# Minibinder variants against BirA

The target is the bifunctional ligase/repressor BirA from Planctomycetia.

Target sequence: MTHYERAIEIQQRLDVVLGLVAAGQLSTPQIADELGVSTATVSRCIEALRKQGHHIKAEKLDGQWCYRLLERMTNRSTKLTKAGKP

Starting binder: SRDEAVRATLEVARRLLRNLPRIKNAEITYHVLIAIAHIVGRRFPNDREGRRRIIALLIEAVREALRYDLSEEQREFVREFLRSLEEELRRLN

Predicted starting complex, target first:
Amino acid sequence: MTHYERAIEIQQRLDVVLGLVAAGQLSTPQIADELGVSTATVSRCIEALRKQGHHIKAEKLDGQWCYRLLERMTNRSTKLTKAGKP
Amino acid sequence: SRDEAVRATLEVARRLLRNLPRIKNAEITYHVLIAIAHIVGRRFPNDREGRRRIIALLIEAVREALRYDLSEEQREFVREFLRSLEEELRRLN
């Protein structure tokens, strides 16, 4: 796998994790299970998303730690041709 | 079993789709759809029939999501996602 292909894979994973955090009340183990990765990998993805400026909070719901995406003030409009394609 | 994996995957996908009306940001909506595609695409890497079944069921769920109270921009992303799923199903048949 080339460095270019690895960089694309890493960004795609971050995009997926962002969607999971924004959409639902999924814990780190639940996200890891859905993606087929370790919980450490998910934690690193969350950290990377926070460094990119996303406000992600961990909160406890019904005895489980879950992530929640807080609203961001962005005016960027993006139309992506690869929506829904893995 | 395959049936259990299909049901579990679909239930996760449906849960994510049901959050779209709450999510007003179009860029975030796109990321939710990417997450759904990724989850579905990784569940059955070597099981063509399982993949065909979950894609067909996901198509139905996404069609239902088009009936949600979505912004026009959200709706366009959901329609694009639906078209890509329909294309994928044709390739699996």

All structures and binding effects described here are computed, not measured.

## 1. Positions 81 and 84

The first candidate changes the binder's F to S at position 81 and S to I at position 84, helix 4 sites with no lasting target contact. The predicted verdict is neutral for binding, so the starting design remains the incumbent. The pose shifts, but neither new residue engages the target, which may explain the tie.

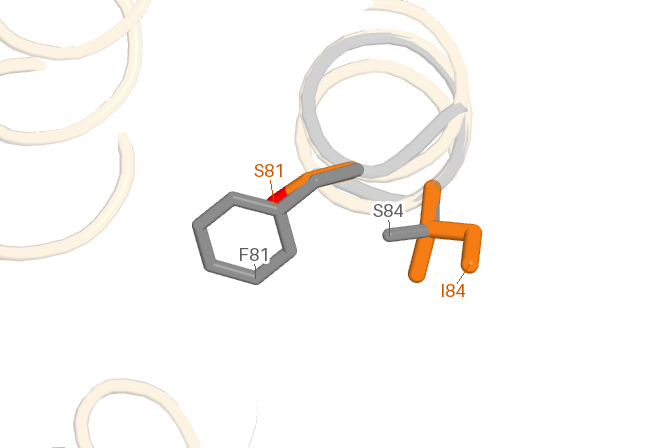
F to S at position 81 and S to I at position 84, with the old binder laid onto the new pose, old side chains gray, new ones orange and no target residue (blue elsewhere) close enough to draw. Only one of the repeated predictions is pictured each time, with dashes for its possible hydrogen bonds; a bond that most other predictions lack is treated as absent in the text.

## 2. Position 27

The edit is E to K at position 27 in helix 2, where the glutamate grazes target T78. The predicted outcome is essentially unchanged affinity, and the incumbent stays. The pose shifts and K27 finds no steady partner, so charge here probably matters little.

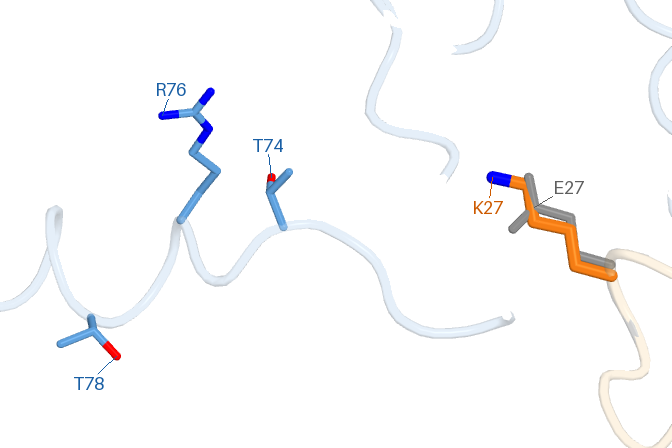
E to K at position 27, with target T74, R76 and T78.

## 3. Position 38

This candidate changes H to Y at position 38, where helix 2 rests on target V16. With this edit, the binder is expected to bind about as tightly, and H38 stays. In a shifted pose, Y38 keeps target V16 and adds L35, apparently to little benefit.

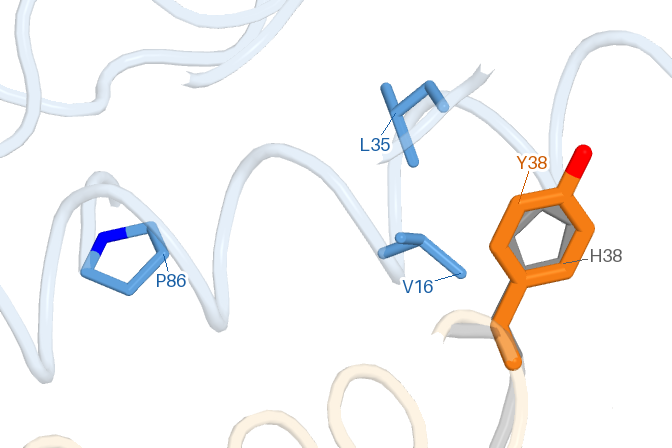
H to Y at position 38, with target V16, L35 and P86.

## 4. Positions 30 and 31

Helix 2 takes Y to K at position 30 and H to Y at position 31. Y30 has no steady contact, while H31 lies against target D15 and L18. Together, the edits greatly improve predicted affinity, and this candidate becomes the incumbent.

The pose shifts, with Y31 on the same target residues and K30 unengaged. The larger ring may cover this patch better, but neither edit is tested alone.

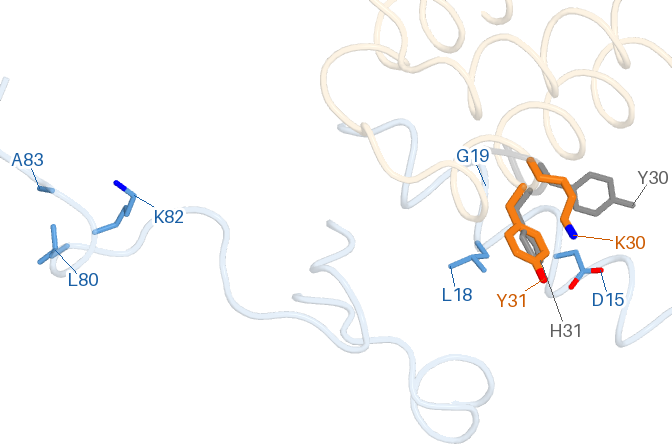
Y to K at position 30 and H to Y at position 31, with target D15, L18 and G19.

## 5. Position 12

The edit is V to L at position 12, where helix 1 meets target E34. The computed verdict is stabilizing for binding, and L12 is carried forward.

Leucine still meets target E34, and its extra length may fill the space better. Elsewhere, binder I23 gains contact with target A22, while binder R22 loses its hydrogen bond to the target A23 backbone.

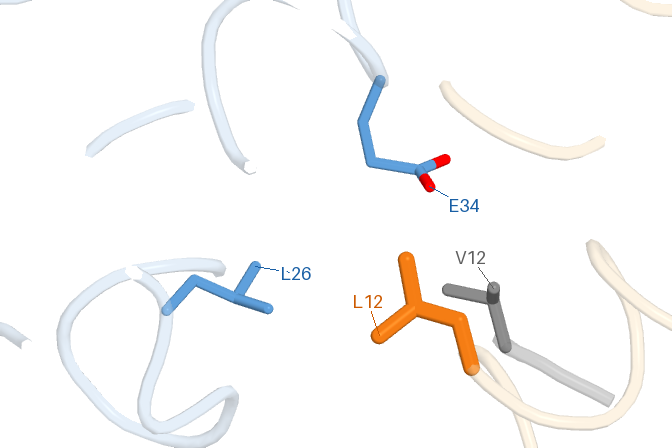
V to L at position 12, with target L26 and E34.

## 6. Positions 12 and 15

Helix 1 takes L to Y at position 12 and R to Y at position 15. L12 contacts target E34, and R15 brushes target A23, G24 and L26. The prediction is a large loss of affinity, so both edits are dropped.

Y12 keeps its partner, and Y15 contacts target G24 and hydrogen-bonds to the Q25 backbone. However, binder I23 leaves target A22 and A23. Two bulky rings may disturb how the helix sits.

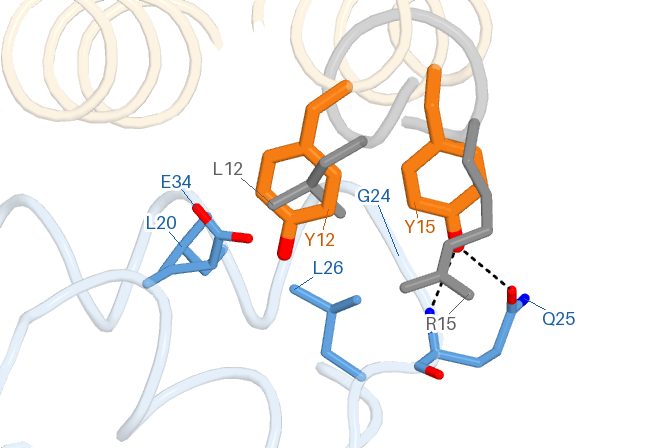
L to Y at position 12 and R to Y at position 15, with target G24, Q25 and E34.

## 7. Positions 25 and 31

The edits are N to D at position 25, a loop site skimming target E71, and Y to K at position 31, over target D15 and L18. With both, the binder is expected to bind about as tightly, and the incumbent stands.

D25 has no steady contact. K31 keeps both partners and forms a salt bridge with target D15, so its charge and long aliphatic stem may substitute for the ring.

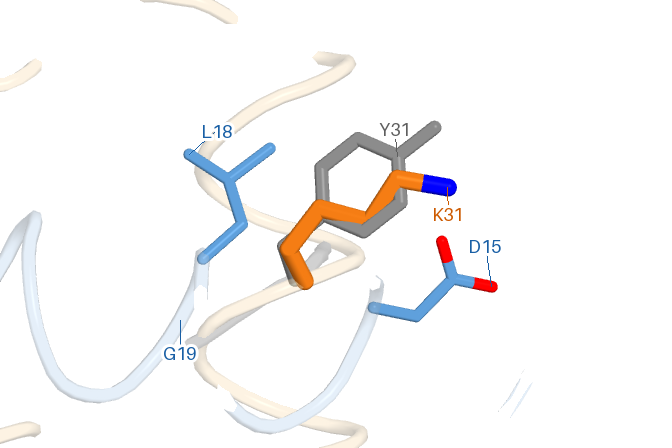
Y to K at position 31, with target D15, L18 and G19.

## 8. Positions 23 and 25

The same loop takes I to Y at position 23 and N to Y at position 25. I23 sits on target A22 and A23, and N25 grazes target E71. The pair severely compromises predicted affinity and is discarded. No reliable pose emerges, so contacts cannot explain the loss.

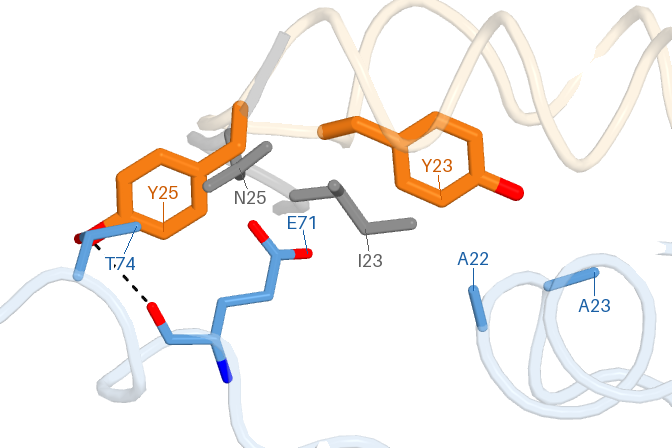
I to Y at position 23 and N to Y at position 25, with target A22, A23 and E71.

## 9. Position 23

This candidate isolates I to Y at position 23, beside target A22 and A23. The predicted verdict is strongly destabilizing for binding, and I23 stays.

Y23 holds only target A22, and binder N19 and V32 both lose their packing against target A23. The ring is probably too large to let its neighbors approach these small alanines.

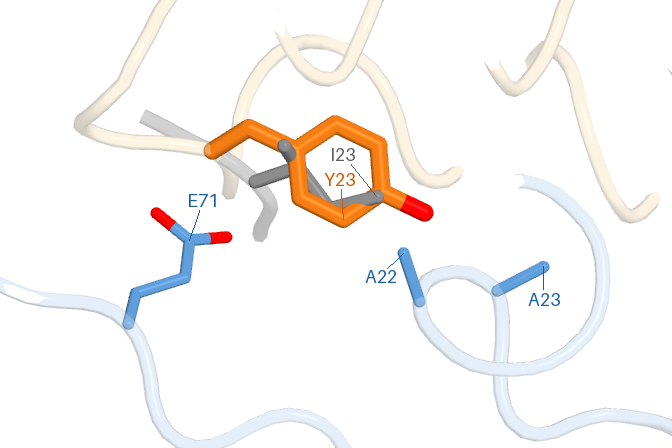
I to Y at position 23, with target A22, A23 and E71.

## 10. Positions 42 and 43

The edits are R to L at position 42, ending helix 2, and R to H at position 43, in the following loop. R42 hydrogen-bonds to the target E34 backbone and contacts L35, while R43 forms a salt bridge with target E34. A large loss of affinity is predicted, and the incumbent stays.

Both replacements make only glancing contact, and binder I23 loses its packing. Lost polar bonds are a plausible cause, though neither edit can be singled out.

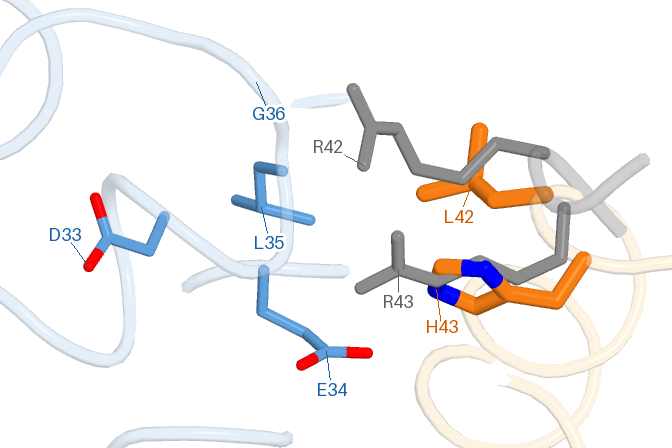
R to L at position 42 and R to H at position 43, with target D33 through G36.

## 11. Positions 25 and 28

This candidate combines N to Y at position 25, near target E71, with I to F at position 28, where helix 2 touches target L69. It is expected to bind far less tightly and is set aside.

Y25 lies against target E71, and F28 reaches target L18, H54, L69 and R72. Meanwhile, binder L16 and N19 lose packing against target A23, suggesting that the added bulk displaces helix 1.

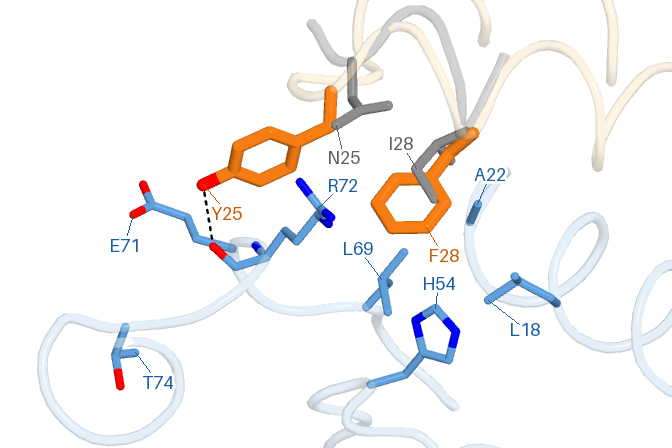
N to Y at position 25 and I to F at position 28, with target L18, H54, L69, E71 and R72.

## 12. Positions 23 and 38

The edits are I to V at position 23, on target A22 and A23, and H to T at position 38, on target V16. Predicted affinity is roughly conserved, and neither is adopted. V23 makes only light contact and T38 keeps its partner, so both sites seem to tolerate somewhat smaller residues.

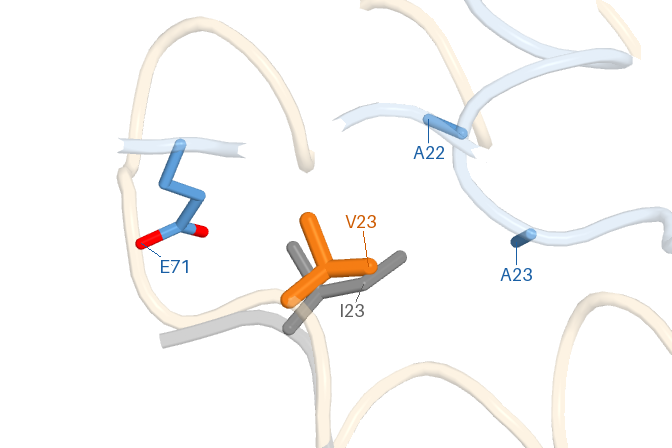
I to V at position 23, with target A22, A23 and E71.

## 13. Positions 23 and 31

Here I to G at position 23, on target A22 and A23, accompanies Y to R at position 31, on target D15 and L18. The computed verdict is strongly destabilizing for binding, and the incumbent remains. The pose is too uncertain to interpret. Glycine may loosen the loop, but arginine could also contribute.

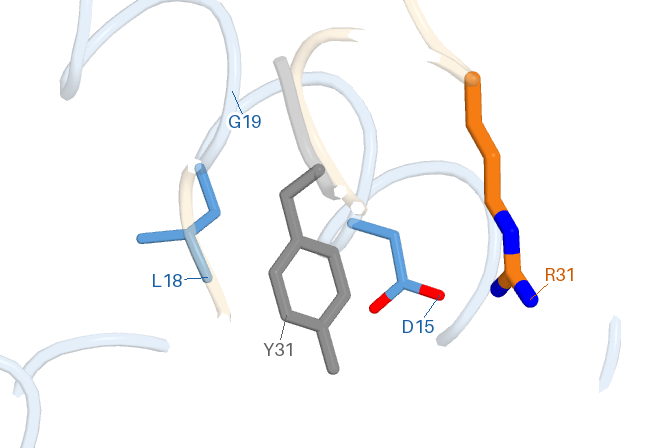
Y to R at position 31, laid onto the incumbent's pose, with target D15, L18 and G19.

## 14. Positions 39 and 42

Helix 2 takes I to V at position 39 and R to H at position 42. I39 skims target L20 and E34, while R42 engages the target E34 backbone and L35. The prediction is little change in affinity, so the incumbent stays.

V39 remains marginal. H42 hydrogen-bonds to the backbone of target L35 and G36, which may replace the arginine's bond.

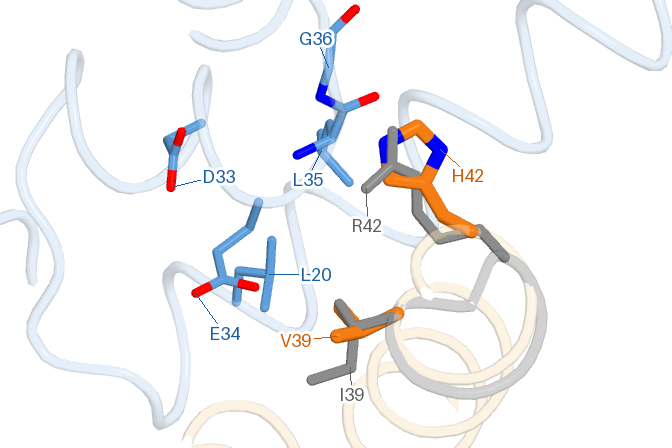
I to V at position 39 and R to H at position 42, with target L20, E34, L35 and G36.

## 15. Positions 22 and 38

The edits are R to V at position 22 in helix 1 and H to F at position 38. R22 hydrogen-bonds to the target A22 backbone near the like-charged target R68, and H38 contacts target V16. Binding is expected to be about as tight, and neither edit is kept.

V22 disengages, while F38 covers target V16 and L35. Relief of charge repulsion may offset the lost bond.

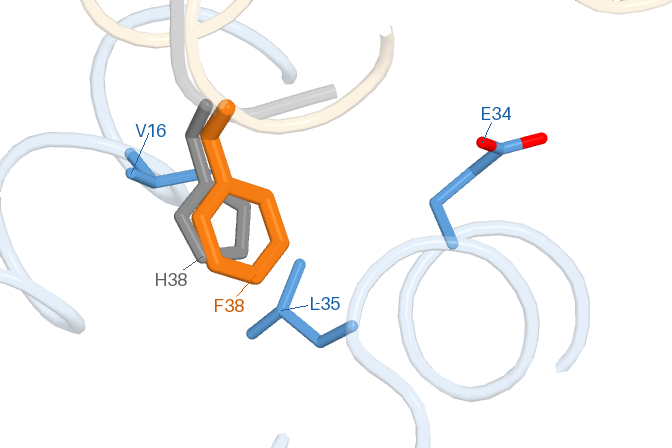
H to F at position 38, with target V16, E34 and L35.

## 16. Positions 15 and 16

Helix 1 takes R to V at position 15 and L to R at position 16. R15 brushes target A23, G24 and L26, and L16 rests on target A23. Modelled affinity is severely compromised, and both edits are dropped.

V15 has no steady partner, and R16 contacts target A23 and L26. Binder L12, N19 and I23 each lose packing, perhaps because a long, charged residue fits this nonpolar patch poorly.

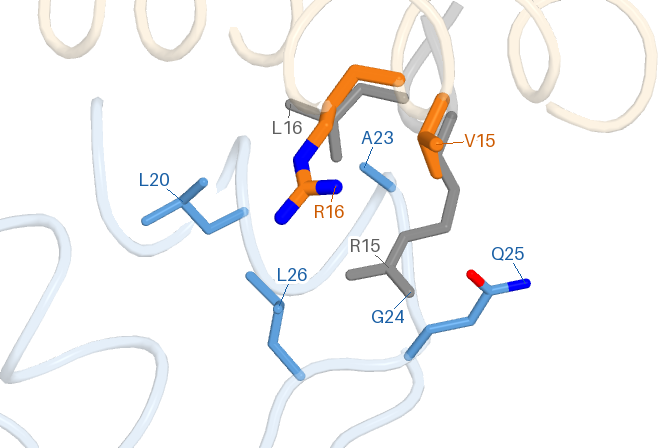
R to V at position 15 and L to R at position 16, with target L20, A23 and L26.

## 17. Positions 15 and 24

This candidate pairs R to L at position 15, lightly touching target A23, G24 and L26, with K to R at position 24, an unengaged loop site. The predicted verdict is destabilizing for binding, and the incumbent stands.

L15 meets target Q25, R24 stays free, and binder I23 leaves target A23. Arginine may suit the target loop's polar backbone better than leucine, though the edits are not separated.

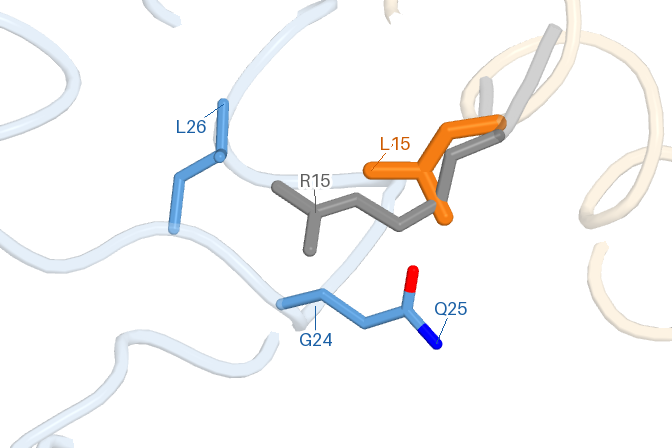
R to L at position 15, with target G24, Q25 and L26.

## 18. Positions 43 and 68

Two binder loops change, with R to K at position 43 and Y to R at position 68. R43 forms a salt bridge with target E34, and Y68 has no steady contact. The predicted outcome is a gain of affinity, making this candidate the incumbent.

Neither new residue holds the target. Elsewhere, binder R15 gains target G24, binder L16 gains target L20, and the binder K24 backbone hydrogen-bonds to target E71, while binder I23 loses its packing. These indirect changes may account for the gain, but which edit drives them is unclear.

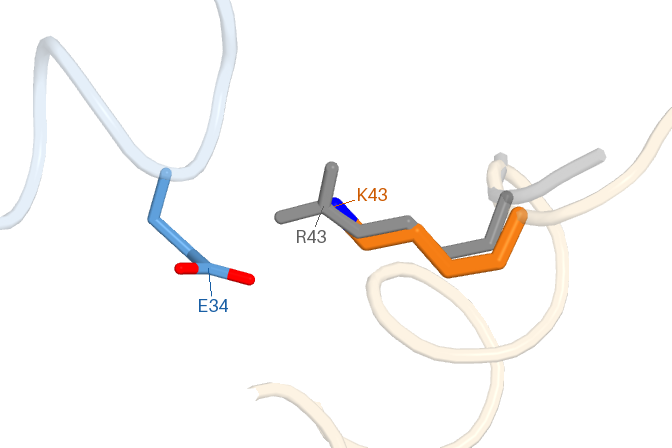
R to K at position 43, with target E34.

## 19. Positions 31 and 39

The edits are Y to E at position 31, on target D15 and L18, and I to E at position 39, now against target E34. With both, the binder is expected to bind far less tightly, and the incumbent stays. No dependable pose is found, but each glutamate would face an acidic target residue, making repulsion a likely cause.

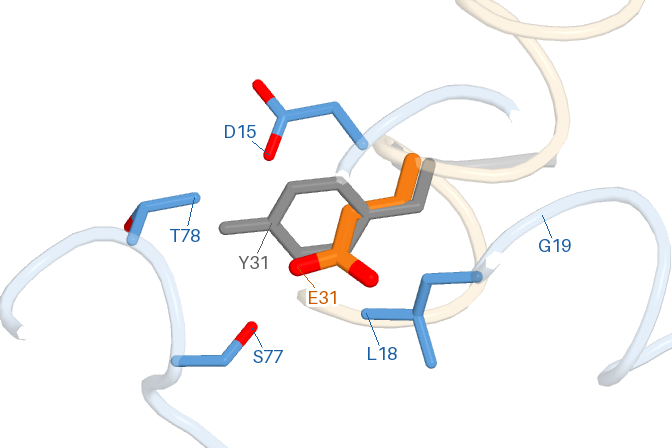
Y to E at position 31, laid onto the incumbent's pose, with target D15, L18 and G19.

## The resulting design and what the target favors

Candidate 18 is best overall, with a confidently modelled interface and far better predicted binding than the start. It carries V to L at position 12, Y to K at position 30, H to Y at position 31, R to K at position 43 and Y to R at position 68.

Final binder: SRDEAVRATLELARRLLRNLPRIKNAEITKYVLIAIAHIVGRKFPNDREGRRRIIALLIEAVREALRRDLSEEQREFVREFLRSLEEELRRLN

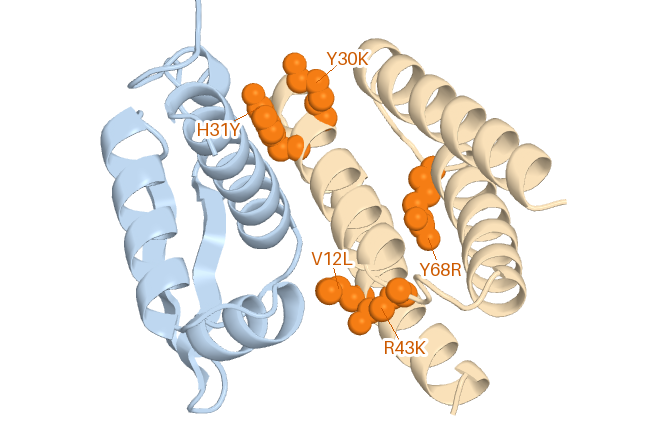
The final complex, with the target pale blue, the binder pale orange and side chains that differ from the start as orange spheres.

The predictions favor compact nonpolar residues over the target helix spanning V16 to A23. Binder L16, V32 and A35 supply that surface, and binder N19 hydrogen-bonds to the target A23 backbone, although only position 16 among these is varied.

Around this center, they favor leucine at binder position 12, isoleucine at 28, arginine at 15, and tyrosine or possibly lysine at 31, facing target D15 and L18. Position 42 appears to need a side chain that can hydrogen-bond to the target backbone, such as arginine or histidine. Position 38 accepts several residues, and the salt bridge from 43 appears dispensable.

The clearest thing to avoid is tyrosine at binder position 23. Paired edits also argue, less directly, against glycine there, aromatic rings at 12, 15, 25 and 28, arginine at 16, and acidic residues facing target D15 or E34. Extra contacts from a bulky side chain tend not to improve predicted binding when neighboring residues lose their fit.